User: The target is ribonuclease G from Pasteurellaceae, or possibly one domain of it: MLCDECPTCHGRGRVKTVETVCYEIMREIIRVYHLFSSEQFVVYASPAVSEYLINEESHGLLPEVEMFIGKRVKVKTEQFYNQEQFDVVVM

The starting binder is a nanobody: QVQLQESGGGLVQTGGSLRLSCKASGRTSSIGSSAWSRQAPGKQREFVASIRFLNDKTYYSGSVKGRFTVSRDNAKETVYLQMNDLKPEDSAVYYCAADDSARGSSDLSWYEYWGRGTQVTVSS

The predicted pose of the binder on its target:
């Protein structure tokens, strides 16, 4: 399932799953990599998405992306981001 | 701006224990991970242990695993290193490090903020 039921959306339907948001983040990293030269990438994400991203025993997503792009990816948690909200920033 | 201050170092006999503390001050709410490193005279600084604040997951170098425990208090302003069964080869200056990133790493270049260090000396 790509979406969970949203208890706080007040009839706006479904929210993307943490896993779906993580794949969107991976795609955005790759897209930005092709557009900019950078030493480091920073991902800003919600607590739930951040935890999923750093849980390498279960997923391995970030290490694979880092290997592909040859750059470090840091994850910074934004406590007030909703589950779908993220930013990918180059440094 | 984050400032880190280590404490708890000292002289201890082989087999003894010490607990190091790392107190953070300044803009501490943004810190997502912390690490301990050490540097013996004439050697490169080496990774000891790390902790991810989001889930309290810890990682240890092989030389300290099973003897050292990294932890933090609920206020998220102090990180501890409990060192048990100390050996002369553990003698070093121990440094606390921190970074805004939730990932942490055994790669010490990962960490932006560093303390000034505290000396641990283990006698035979």
């Amino acid at each position: 399932m790509l979406c969970d039921e949203c208890p706080t959306c007040h009839g706006r339907g479904r929210v993307k799953t943490v896993e779906t948001v993580c794949y969107e983040i991976m795609r955005e990293i790759i897209r930005v990599y092709h557009l900019f030269s950078s030493e480091q990438f920073v991902v800003y994400a919600s607590p739930a998405v951040s935890e999923y991203l750093i849980n390498e025993e279960s997923h391995g997503l970030l290490p694979e992306v880092e290997m592909f792009i040859g750059k470090r990816v840091k994850v910074k948690t934004e406590q007030f981001y909703n589950q779908e909200q993220f930013d990918v920033v180059v440094m | 701006q984050v400032q880190l201050q280590e404490s708890g170092g000292g002289l201890v006999q082989t087999g003894g224990s010490l607990r190091l503390s790392c107190k953070a001050s300044g803009r501490t709410s943004s810190i997502g991970s912390s690490a301990w490193s050490r540097q013996a005279p004439g050697k490169q600084r080496e990774f000891v242990a790390s902790i991810r604040f989001l889930n309290d997951k810890t990682y240890y170098s092989g030389s300290v695993k099973g003897r050292f425990t990294v932890s933090r208090d609920n206020a998220k302003e102090t990180v501890y290193l409990q060192m048990n069964d100390l050996k002369p080869e553990d003698s070093a200056v121990y440094y606390c490090a921190a970074d805004d990133s939730a990932r942490g790493s055994s790669d010490l270049s990962w960490y932006e903020y560093w303390g000034r260090g505290t000396q641990v000396t283990v006698s035979s």

Where do they meet?

Model: At a strand running from target V73 to T77, the adjoining R72, and a helical patch including I54, L62 and E66. The nanobody's CDR3 follows the strand, with D99 and D100 pairing with target K74 and K76, while CDR2 reaches target I54 and E57. Numbering is sequential along each chain, with no antibody scheme. All structures and binding effects here are computed predictions, not measurements. Each mutant is compared with the reference, the best design so far.

User: If the binder carries S101I and R103Y, does it lose grip on the target?

Model: Yes, its predicted grip loosens greatly, and no reliable pose emerges. In the reference, binder S101 hydrogen-bonds to the target's V75 backbone, while R103 lies against target I54, L62 and V75 and forms a salt bridge with E66. Tyrosine cannot supply that charge, though either edit could be responsible.

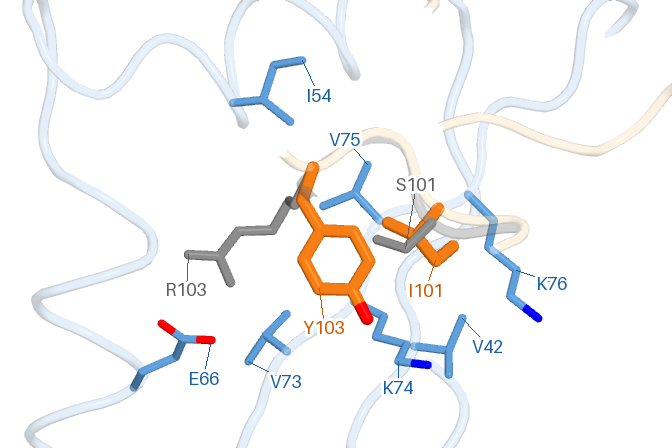
S101I and R103Y laid onto the reference pose near target E66 and K74, with old side chains gray, new ones orange and target residues blue. Each close-up shows one of several predicted models, with close polar atoms joined by dashes; the text follows the consensus of the predictions, so the two can differ.

User: Would L54G with R103I hurt the binder's grip?

Model: Yes, predicted binding is far weaker, again without a trustworthy pose. Glycine removes the CDR2 side chain that rests on target S50, E51 and I54, and isoleucine lacks arginine's reach and charge. The two effects cannot be separated.

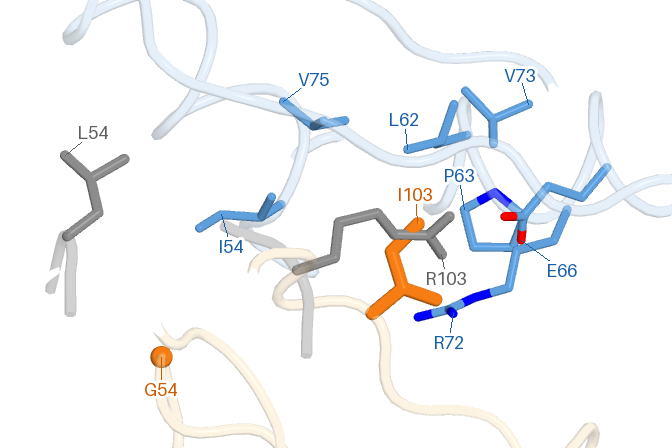
L54G and R103I, with target I54, L62 and E66.

User: After A102Y and S109D, how well does it bind?

Model: Probably far less well, and the model cannot place it confidently. Binder A102 sits against target I54 and pairs backbones with V75, so a ring may not fit. Binder S109 hydrogen-bonds to target R72, and its replacement could also contribute.

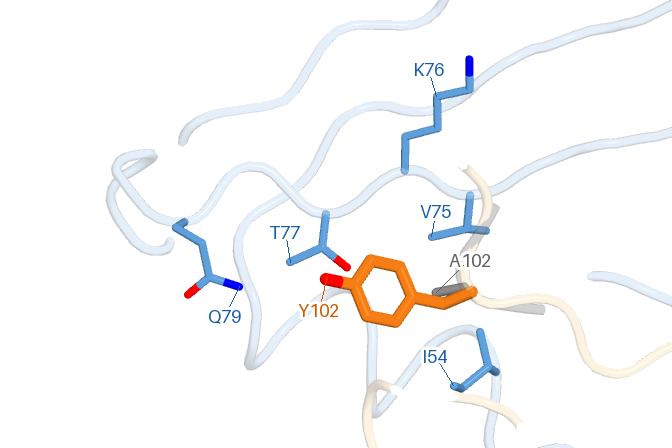
A102Y laid onto the reference pose, near target I54 and V75.

User: Would N55D help or hurt the interaction?

Model: Help, by prediction, so this becomes the reference. The CDR2 asparagine only grazes target E51 and I54, and the aspartate only grazes the target's own N55. Binder L54 and S109 each give up a contact, so the contacts do not explain the gain.

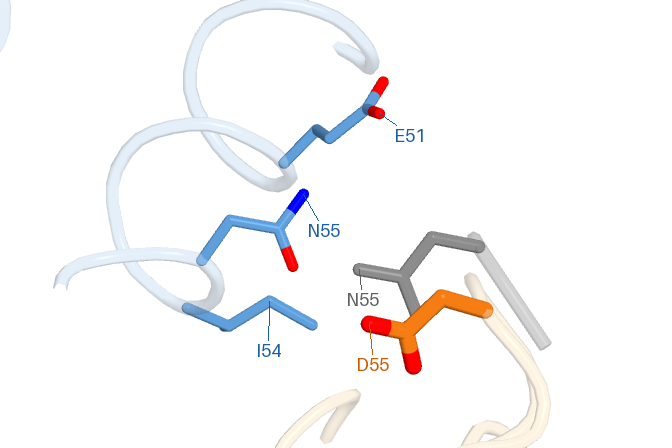
N55D, with target E51, I54 and N55.

User: Do S101D and A102E cost us anything in binding?

Model: Yes, predicted binding drops. Binder D101 keeps serine's contacts, and E102 adds packing on target V75 and K76 and hydrogen bonds to T77. However, binder W110 loses its hold on target K74. Extra contacts at one position need not improve the whole interface.

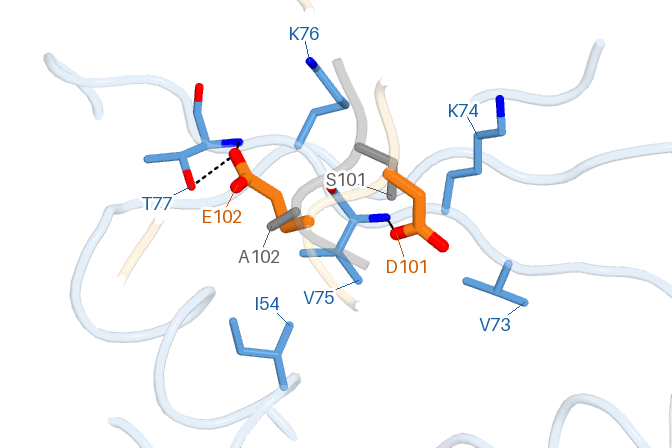
S101D and A102E, with target K74 through T77.

User: With S101D alone, does the binder lose grip?

Model: No, its predicted grip stays about the same, and the reference stands. Like serine, aspartate lies against target K74 and bonds to the V75 backbone. Binder W110 again loses K74, which suggests that the previous drop comes from A102E rather than that lost contact.

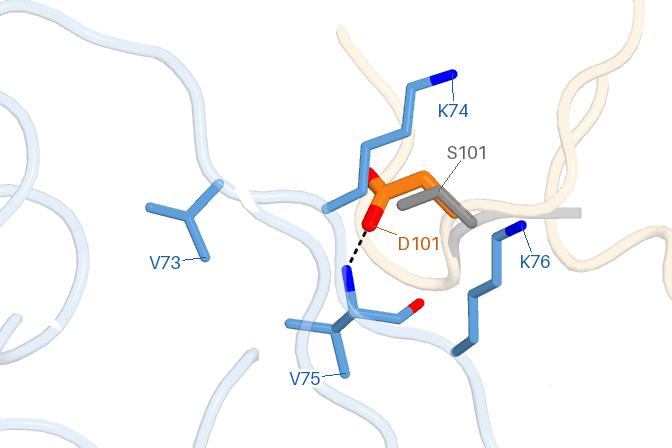
S101D, with target K74 and V75.

User: Would D55N with S106K hurt the grip?

Model: No, predicted binding holds steady, and neither edit is kept. The restored binder N55 just brushes target E51, and CDR3 position 106 has no lasting target contact as serine or lysine. Both appear peripheral.

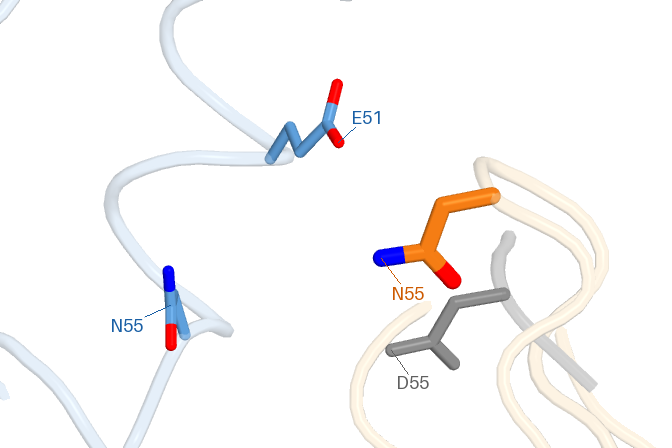
D55N, with target E51 and N55.

User: After R52N and L54H, how well does it bind?

Model: Probably less well than the reference. Binder R52 rests on target I54 and hydrogen-bonds to its backbone and to target N55, whereas the shorter asparagine makes no stable contact. Binder H54 keeps leucine's packing on target I54 but loses E51. Either change could weaken CDR2's hold.

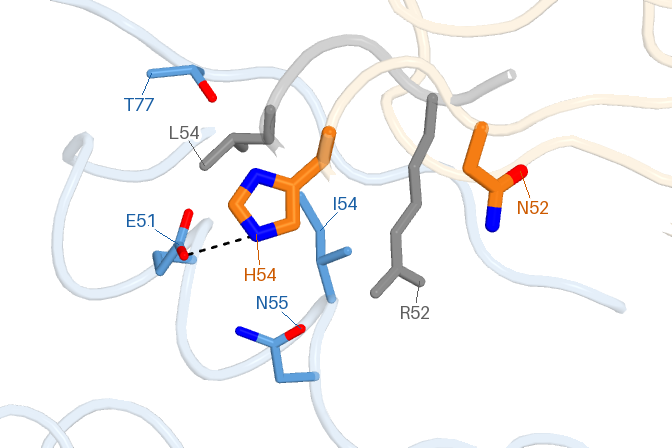
R52N and L54H, with target E51, I54 and N55.

User: Would D100Q with S105N help or hurt?

Model: Hurt badly, the model predicts, leaving no dependable pose. Binder D100 lies against target K76, and S105 only skims R72. Removing a negative charge beside a lysine is a plausible cause, but S105N may share the blame.

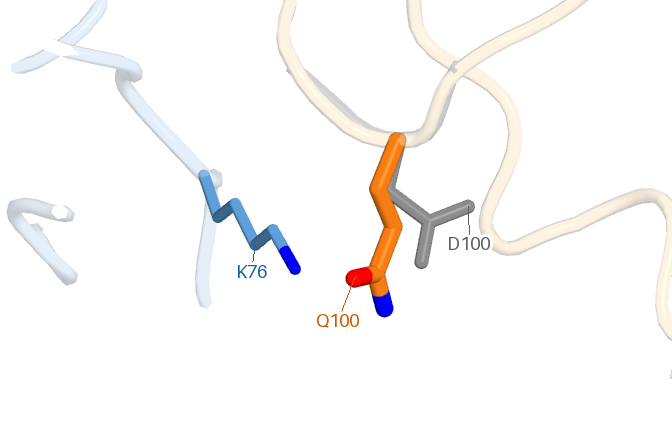
D100Q laid onto the reference pose, beside target K76.

User: Do R52H and D55N cost us anything?

Model: No, predicted binding improves, and this becomes the reference. Histidine gives up arginine's hydrogen bonds, and both new residues merely brush target I54, while binder L54 regains target S50. These contacts hardly explain the gain. Still, D55N restores the starting residue, so R52H alone accounts for the advance over the start.

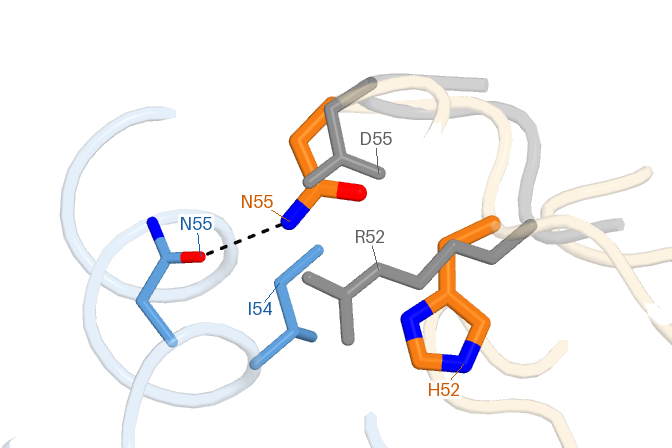
R52H and D55N, with target I54 and N55.

User: With Y59I and A102T, does the binder lose grip?

Model: Yes, its predicted grip loosens greatly. CDR2 position 59 has no consistent target contact either way. Binder T102 keeps the backbone pairing with target V75 and adds bonds to V75 and T77, but binder R103 shifts from target I54 to E57. The branched threonine may disturb CDR3, though Y59I could matter indirectly.

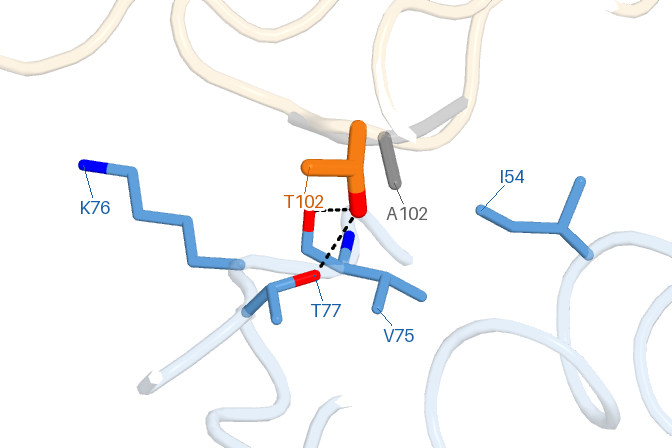
A102T, with target I54, V75 and T77.

User: Would S105Y hurt the grip?

Model: Yes, predicted binding is much weaker. In this reference, binder S105 hydrogen-bonds to target R72, while tyrosine finds no lasting partner. The size of the drop suggests that the ring also fits this part of CDR3 poorly.

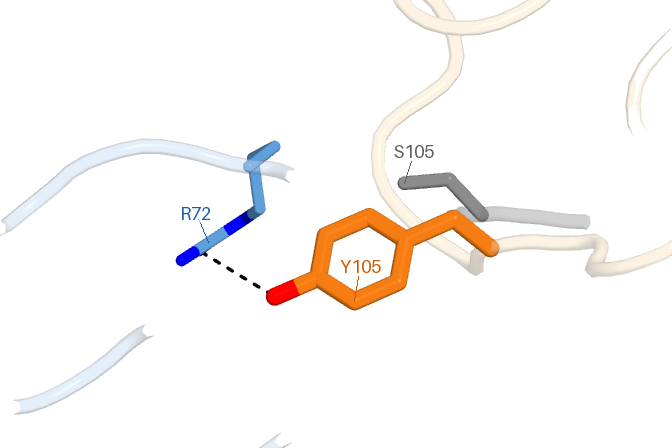
S105Y, with target R72.

User: After W110F, how well does it bind?

Model: Probably less well. Phenylalanine keeps tryptophan's packing on target R72 and K74 and the backbone bond to K74, but binder D100 loses its packing on K76 and S105 its bond to R72. The larger ring may help hold CDR3 in shape.

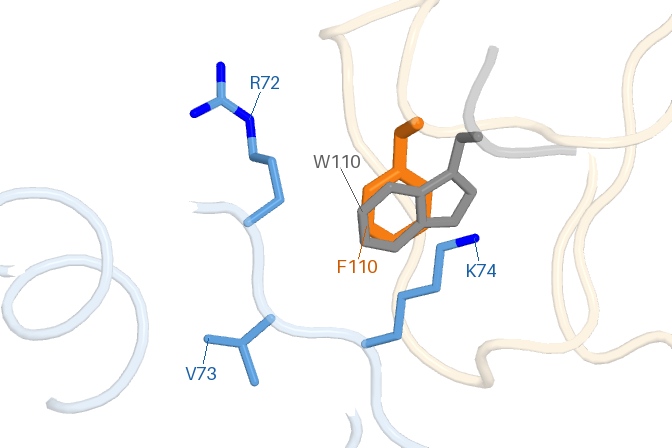
W110F, with target R72, V73 and K74.

User: Would L54T with S105D help or hurt?

Model: Neither, really, by prediction, so the reference stays. Binder T54 gives up leucine's packing on target S50, E51 and I54, retaining only a faint touch on E51. Binder D105 turns a hydrogen bond with target R72 into a salt bridge. A loss and a gain may be cancelling.

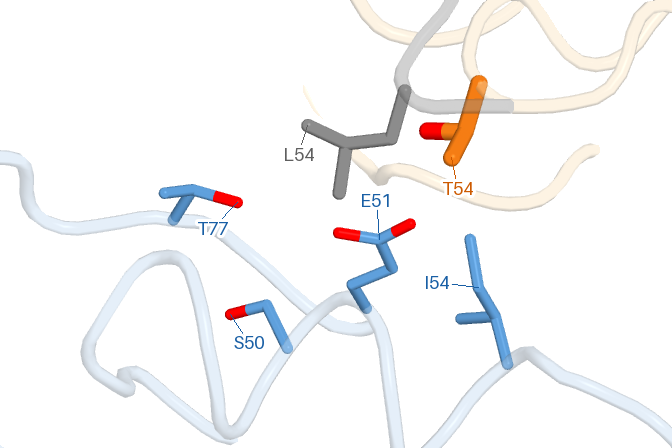
L54T, with target S50, E51 and I54.

User: Does S101D cost us anything on the current reference?

Model: No, it gains predicted binding and becomes the reference. Aspartate keeps serine's contacts with target K74 and V75 and now forms a salt bridge with R72, as does binder D99. That pairing likely outweighs the hydrogen bonds lost by binder S105 and W110. The same edit is neutral alongside binder R52 and D55, where this bridge is absent, so its value depends on context.

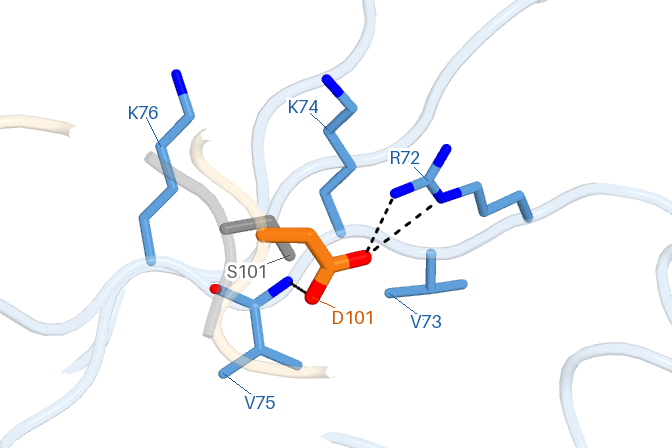
S101D, with target R72, K74 and V75.

User: With L54Y, does the binder lose grip?

Model: Yes, its predicted grip loosens sharply, with no credible pose. Binder L54 nestles against target P47, S50, E51 and I54, and a long, rigid tyrosine is probably too bulky for that helix face.

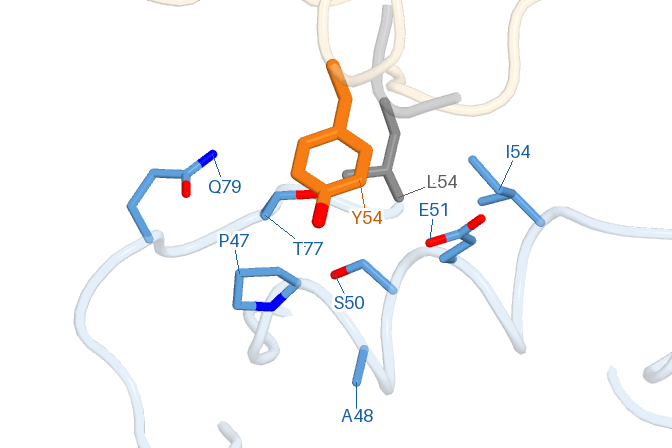
L54Y, with target P47, S50, E51 and I54.

User: Which design comes out best overall?

Model: The one carrying R52H and S101D: QVQLQESGGGLVQTGGSLRLSCKASGRTSSIGSSAWSRQAPGKQREFVASIHFLNDKTYYSGSVKGRFTVSRDNAKETVYLQMNDLKPEDSAVYYCAADDDARGSSDLSWYEYWGRGTQVTVSS

Its predicted binding is far better than the start's, with moderate confidence in the modelled interface.

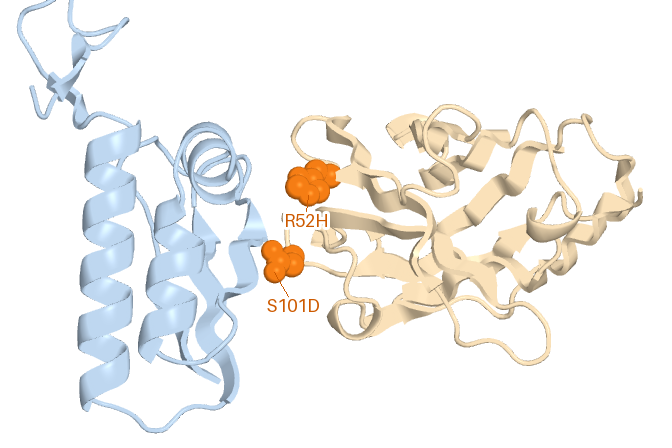
The final complex, with the target pale blue, the binder pale orange, and binder H52 and D101 as orange spheres.

User: What does this target want from a binder?

Model: The predictions favor acidic side chains at binder 99, 100 and 101, facing target R72, K74 and K76, and a small alanine at 102, whose backbone pairs with target V75. They favor keeping binder R103, which spans target I54 and L62 to reach E66, though it is only ever changed alongside another residue. Tryptophan beats phenylalanine at binder 110, beside target R72.

In CDR2, they favor histidine at 52 and leucine at 54 against the helix around target I54, with binder K57 retained opposite target E57. They argue against tyrosine at binder 54 or 105 and, less directly, against enlarging 102 or removing the charge at 100 or 103.